Researcher: The target is a dUTP diphosphatase from Mycoplasmatota: MNLTELFDMQKKLDKEIEKKCNTLNPKFTKKEMTLNRTIALMVEAGEFINEVQTFKYWKHNKLINKSNILEEFADLLHFYLTLAYENNVYPEFKPFINEYNDINVQFKELFISISNLMNNTTADNIRKSIEIALGSFVMLGYNYSELYQAYFFKNQKNYKRLYSDY

The starting design is a 76-residue minibinder: MRELMEQAKRQIERLFAEDLPEDFDEFKRRFLERIEEELRDEFEDEEELRDFMRLLSLFMTAAFQQREEERERRRR

Here is the predicted structure of the unmutated complex.
Amino acid sequence: MNLTELFDMQKKLDKEIEKKCNTLNPKFTKKEMTLNRTIALMVEAGEFINEVQTFKYWKHNKLINKSNILEEFADLLHFYLTLAYENNVYPEFKPFINEYNDINVQFKELFISISNLMNNTTADNIRKSIEIALGSFVMLGYNYSELYQAYFFKNQKNYKRLYSDY
Amino acid sequence: MRELMEQAKRQIERLFAEDLPEDFDEFKRRFLERIEEELRDEFEDEEELRDFMRLLSLFMTAAFQQREEERERRRR
């Protein structure tokens, strides 16, 4: 799966954010910004998993909202793309699915991978975590068109927020 | 734009259902150039046309990669 087009779209958005909203981000060092992005990545992974709801053993009727799942995954992907292009990760990925083909095992692996890249932010750790995230998306039965569409609309929404008077 | 987008998504998915081009990058470039020329007068805002053309590019890439991966899986 080649994400070159998404890398380019994220680079362009990030440049516009820097130009328009320098005062919205405190003056963090590069190392501090990387930490902040990995924390955000962990939070967004939790929000994505919370919408999928497969871990919620106590719920009888899980009201699944596919639109919400796709939006939370696009939020997660936003931070992955910035980390990836800033660390020169090659934009070709192979979605990884755990050997048990179990979605909750996959979500465990996702959290572990984010913890690892938070502790040591290398190109290899970023790639590994992205491939586990993409594997999660494929396991849910969503196709690549749905992934790219979800990212496109989130990117548009971020531009609208950037140019808003809010 | 939502209805037009869903229509385009389905058409592009059908485009690769039977055959895959040998040179996807060249095929995509030619296809998008032709579509942009055909749609130029359908959009009042040039920025809206550019956004739609970017979405078409993403749908073509998604459909091609999905079909290519399915073919590779069957060859194994």

Where does it sit?

Modeller: Mainly its third helix lies against two stretches of the target, one including Asn2, Glu5 and Met9, the other running from Tyr144 to Phe153. All structures and changes in binding here are predicted, not measured. Each variant is compared with the reference, the best design so far.

Researcher: What does p.Lys28Arg/p.Arg54Gln do?

Modeller: It is predicted to be neutral. Arg28, in helix 2, keeps the salt bridge to target Glu5. Gln54, in helix 3, still rests on target Met9 and Phe152, and removes a positive charge near target Lys12 without evident benefit.

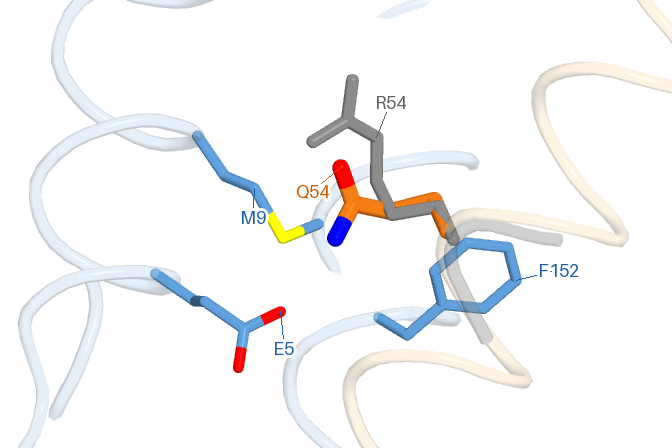
The p.Arg54Gln site with target Glu5, Met9 and Phe152 (old side chain gray, new orange, target residues blue). Dashes in these pictures mark polar contacts in a single prediction; the discussion ignores those that don't recur across predictions.

Researcher: And p.Thr61Asn?

Modeller: Computed binding drops sharply, and no reliable pose emerges. Thr61, in helix 3, hydrogen-bonds to target Glu5 and packs against Tyr148. Asparagine is also polar, but its different reach and missing methyl group may suit neither contact.

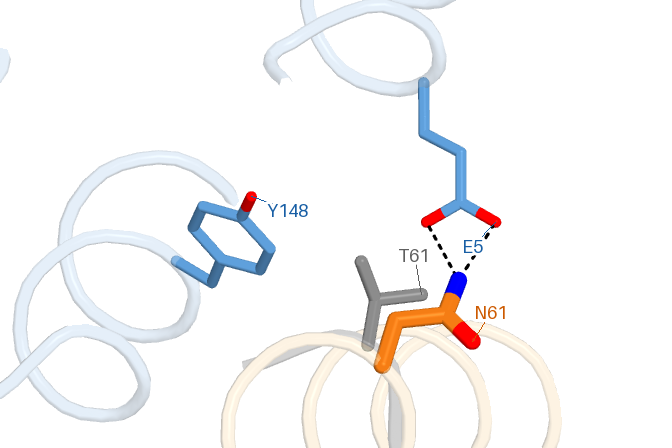
The p.Thr61Asn site with target Glu5 and Tyr148.

Researcher: What about p.Gln66Lys?

Modeller: It is disfavored by the calculation, with an uncertain pose. Gln66, further along helix 3, lies against target Tyr144 and hydrogen-bonds to its backbone. Lysine probably cannot reproduce the amide's bonding.

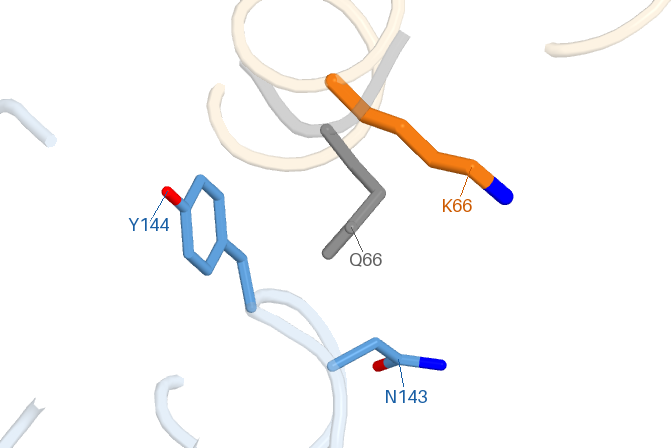
The p.Gln66Lys site with target Asn143 and Tyr144.

Researcher: How does p.Leu55Phe/p.Gln66Trp fare?

Modeller: It is expected to be a much weaker binder, and cannot be placed with confidence. Leu55 in helix 3 packs against target Phe152, where a ring may be too bulky, while tryptophan removes the Gln66 amide. Either could be responsible.

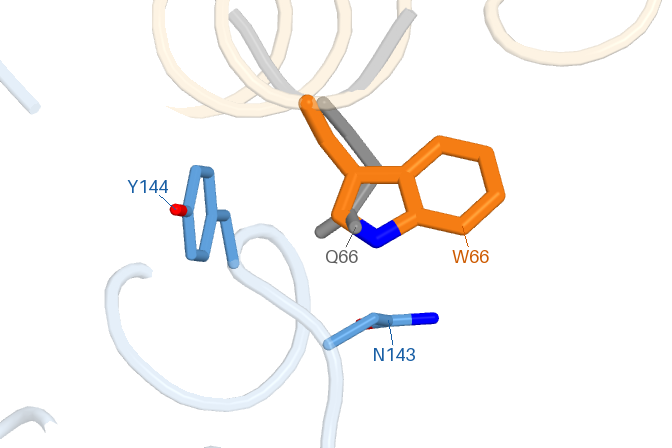
The p.Gln66Trp site, overlaid on the reference pose, with target Asn143 and Tyr144.

Researcher: And p.Phe59Val?

Modeller: Computed binding goes up, making this the reference. Phe59 in helix 3 leaned on target Gln149, whereas valine only grazes Ser145. Binder Leu55 now reaches target Gln149 and Phe153, and Gln66 reaches Asn143, though a few other contacts go. The smaller side chain may let the helix settle better.

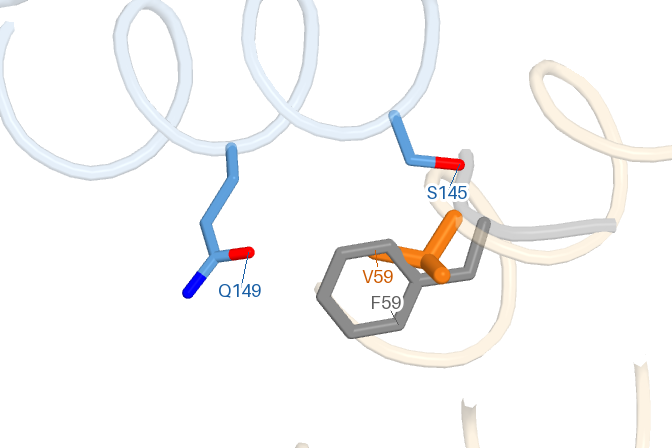
The p.Phe59Val site with target Ser145 and Gln149.

Researcher: What happens with p.Asp51Tyr/p.Leu58Arg?

Modeller: The pair is predicted to be strongly deleterious, leaving no trustworthy pose. Both sit in helix 3, where Asp51 hydrogen-bonds to target Gln156 and Leu58 nestles among Glu5, Met9, Tyr148 and Phe152. Burying a charge in that largely hydrophobic patch is a plausible cause, but the tyrosine could contribute.

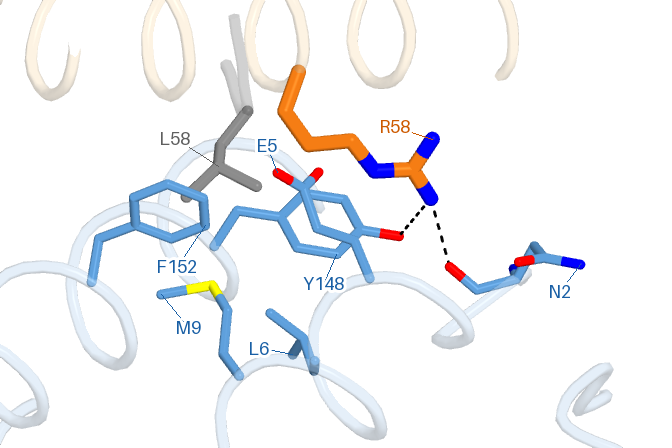
The p.Leu58Arg site with target Asn2, Glu5, Leu6, Met9, Tyr148 and Phe152.

Researcher: And p.Met5Val/p.Glu69Asp?

Modeller: Computed binding is essentially unchanged, so the reference stays. Binder position 5, in helix 1, only brushes target Gln149 either way. Asp69, late in helix 3, keeps glutamate's hydrogen bonds to target Tyr144 and the Met1 backbone, and no longer sits close to the like-charged Glu92.

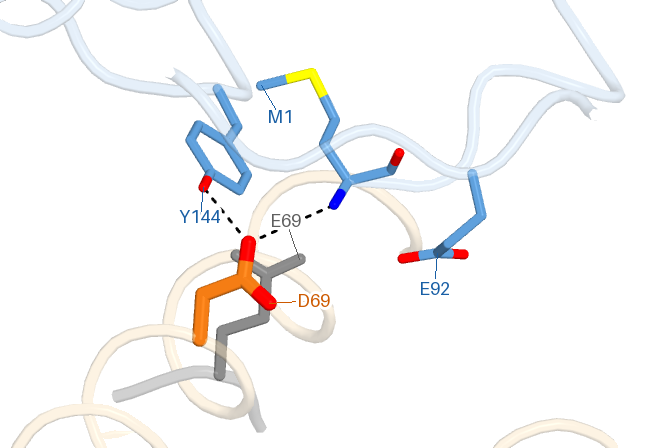
The p.Glu69Asp site with target Met1, Glu92 and Tyr144.

Researcher: How about p.Val59Thr/p.Glu69Met?

Modeller: This variant is expected to be a weaker binder. Thr59 makes only light contact with target Ser145 and Gln149. Met69 loses both hydrogen bonds and hardly meets target Tyr144. That loss is the likelier explanation, although the mutations are not separated.

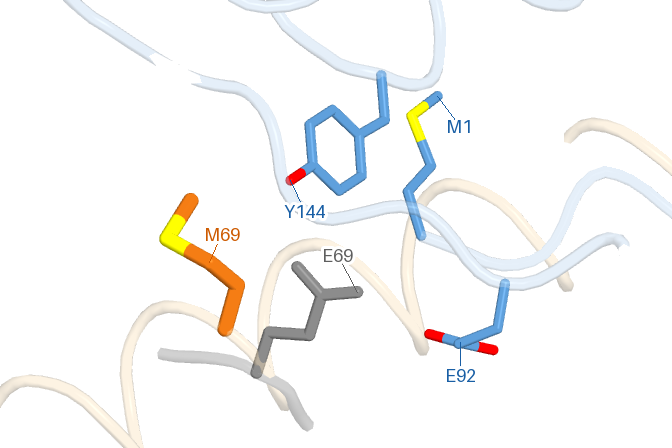
The p.Glu69Met site with target Met1, Glu92 and Tyr144.

Researcher: What does p.Lys28Arg/p.Glu36Ala give?

Modeller: The calculation favors it, and both helix 2 mutations enter the reference. Arg28 bridges to target Glu5 as lysine did, and position 36 has no lasting target contact before or after. The contacts do not explain the gain, and neither mutation can be credited alone.

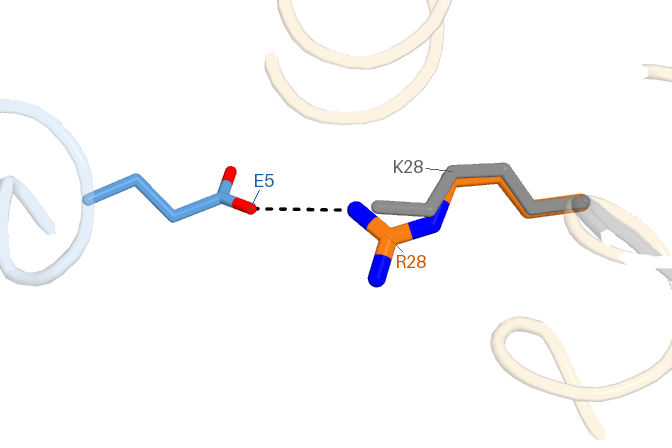
The p.Lys28Arg site with target Glu5.

Researcher: And p.Thr61Ala/p.Ala62Thr?

Modeller: Computed binding falls steeply, and the pose becomes unreliable. Thr61 only skims target Glu5 in this reference, but Ala62 fits against Tyr144, Ser145 and Tyr148. A branched side chain may crowd that spot, and losing the hydroxyl at 61 may also matter.

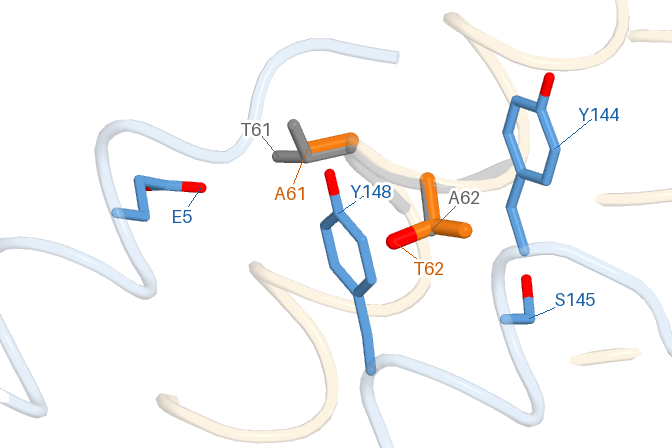
The p.Thr61Ala/p.Ala62Thr sites, overlaid on the reference pose, with target Glu5, Tyr144, Ser145 and Tyr148.

Researcher: What about p.Gln65Tyr?

Modeller: It is strongly disfavored by the calculation. Gln65, in helix 3, hydrogen-bonds to target Tyr148 and the Asn2 backbone. Tyrosine touches more residues and bonds to target Glu5, but gives up both original bonds, while binder Leu58, Val59 and Ala62 each lose a contact. The extra packing apparently cannot compensate.

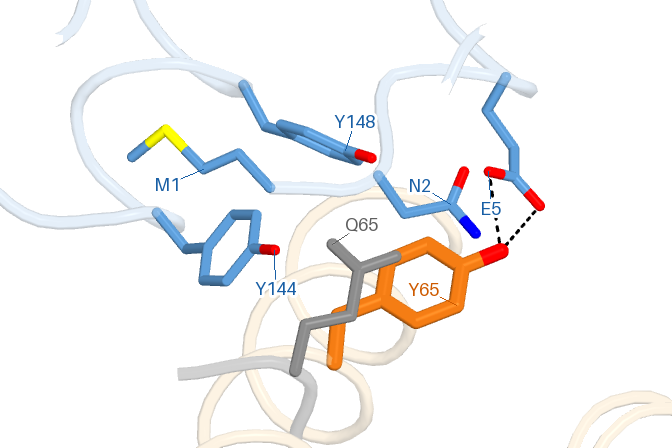
The p.Gln65Tyr site with target Met1, Asn2, Glu5, Tyr144 and Tyr148.

Researcher: And p.Asp19Gly/p.Ala63Ile?

Modeller: The pair is predicted to be beneficial and is carried forward. Position 19 lies in a loop with no stable target contact, and Ile63 in helix 3 grazes target Ser145 as alanine did. Binder Val59 trades a backbone hydrogen bond to Ser145 for packing on target Gln149. These small shifts leave the cause unclear.

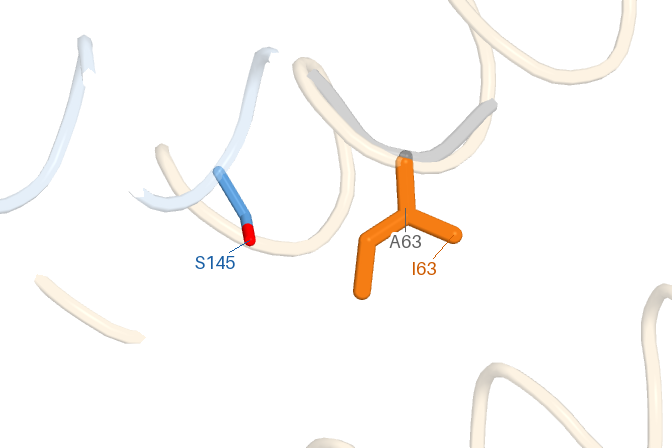
The p.Ala63Ile site with target Ser145.

Researcher: How does p.Gln65Asn do?

Modeller: A much weaker binder is expected. Asparagine keeps the amide but makes no persistent target contact, and binder Thr61 loses its hydrogen bond to target Glu5. Taken with the tyrosine result, this suggests the position needs an amide at glutamine's reach to link target Asn2 and Tyr148.

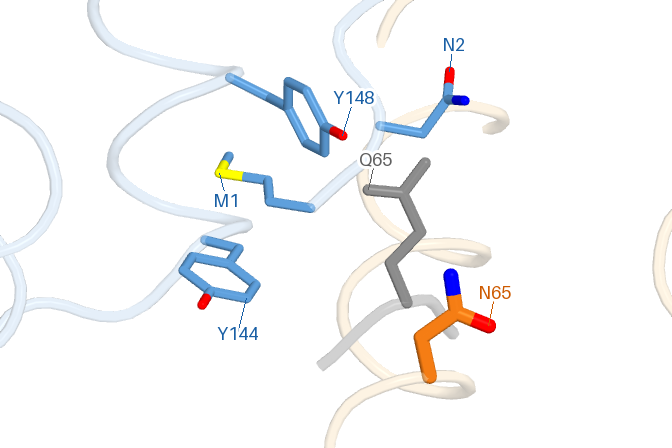
The p.Gln65Asn site with target Met1, Asn2, Tyr144 and Tyr148.

Researcher: And p.Asp51Ala/p.Arg54Gln?

Modeller: The predicted effect is neutral, so neither is kept. Ala51 gives up the hydrogen bond to target Gln156, while Gln54 packs on Phe152 as arginine does. That bond seems dispensable, which adds to the suspicion that Arg58 hurt the earlier pair.

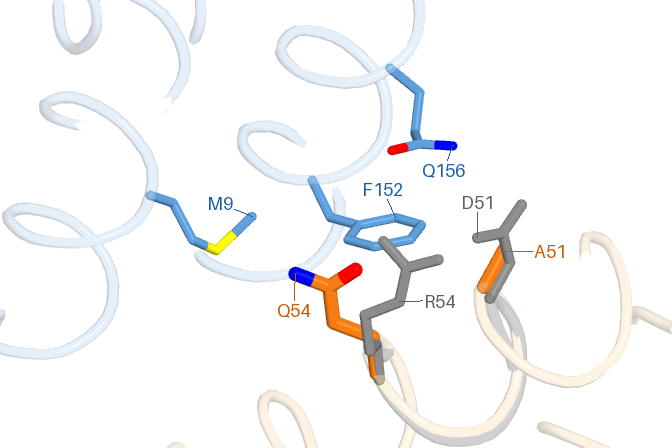
The p.Asp51Ala/p.Arg54Gln sites with target Met9, Phe152 and Gln156.

Researcher: What about p.Gln66Lys/p.Glu69Asp?

Modeller: Computed binding goes far down, with no dependable pose. Both original residues hydrogen-bond to target Tyr144, Gln66 to its backbone. Lys66 was disfavored alone and Asp69 tolerated in another pair, so lysine is the main suspect, though shortening residue 69 may compound the damage.

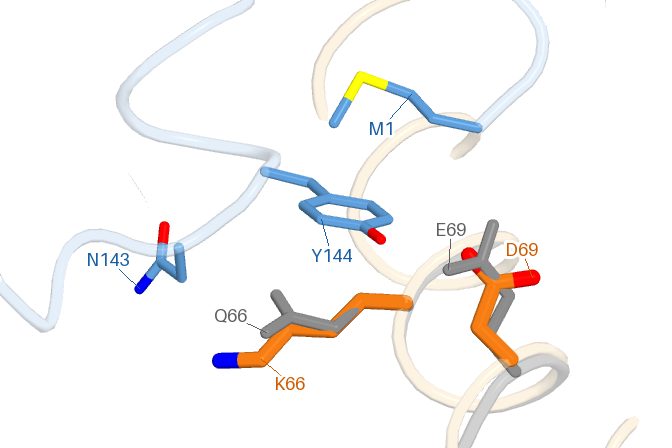
The p.Gln66Lys/p.Glu69Asp sites, overlaid on the reference pose, with target Met1, Asn143 and Tyr144.

Researcher: Which design comes out best?

Modeller: The one carrying p.Asp19Gly/p.Lys28Arg/p.Glu36Ala/p.Phe59Val/p.Ala63Ile. It is predicted to bind much more strongly than the start, with a confidently modelled interface: MRELMEQAKRQIERLFAEGLPEDFDEFRRRFLERIAEELRDEFEDEEELRDFMRLLSLVMTAIFQQREEERERRRR

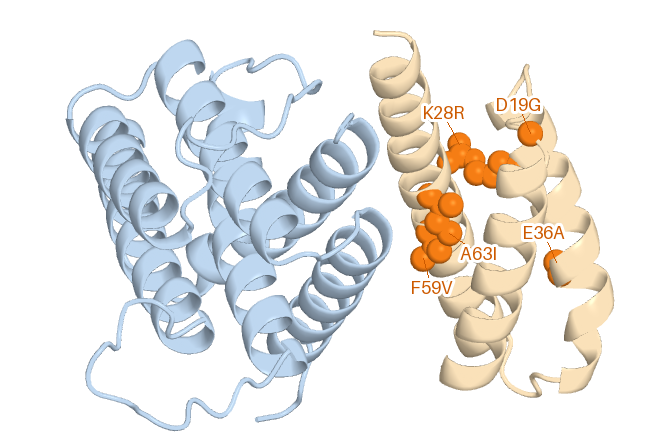
The final complex, with the target pale blue, the binder pale orange and side chains that differ from the start as orange spheres.

Researcher: So what does this target want from a binder?

Modeller: The predictions favor a helix combining compact hydrophobic side chains with precisely placed polar ones. Binder Leu55 and Leu58 cover the patch formed by target Met9, Phe152 and Phe153, and little Ala62 fits against Tyr144, Ser145 and Tyr148. At binder position 59, valine is preferred to phenylalanine.

On the polar side, they favor Thr61 and a positive residue at 28 facing target Glu5, Gln65 linking Asn2 to Tyr148, and Gln66 bonding to the Tyr144 backbone. An acidic residue at 69 appears to suit target Met1 and Tyr144. Binder positions 5, 51 and 54 seem more forgiving.

The clearest things to avoid are asparagine at 61, asparagine or tyrosine at 65, and lysine at 66. Extra bulk at 55, 62 or 66, a charge at 58 and methionine at 69 also look unfavorable, though that evidence comes only from paired mutations.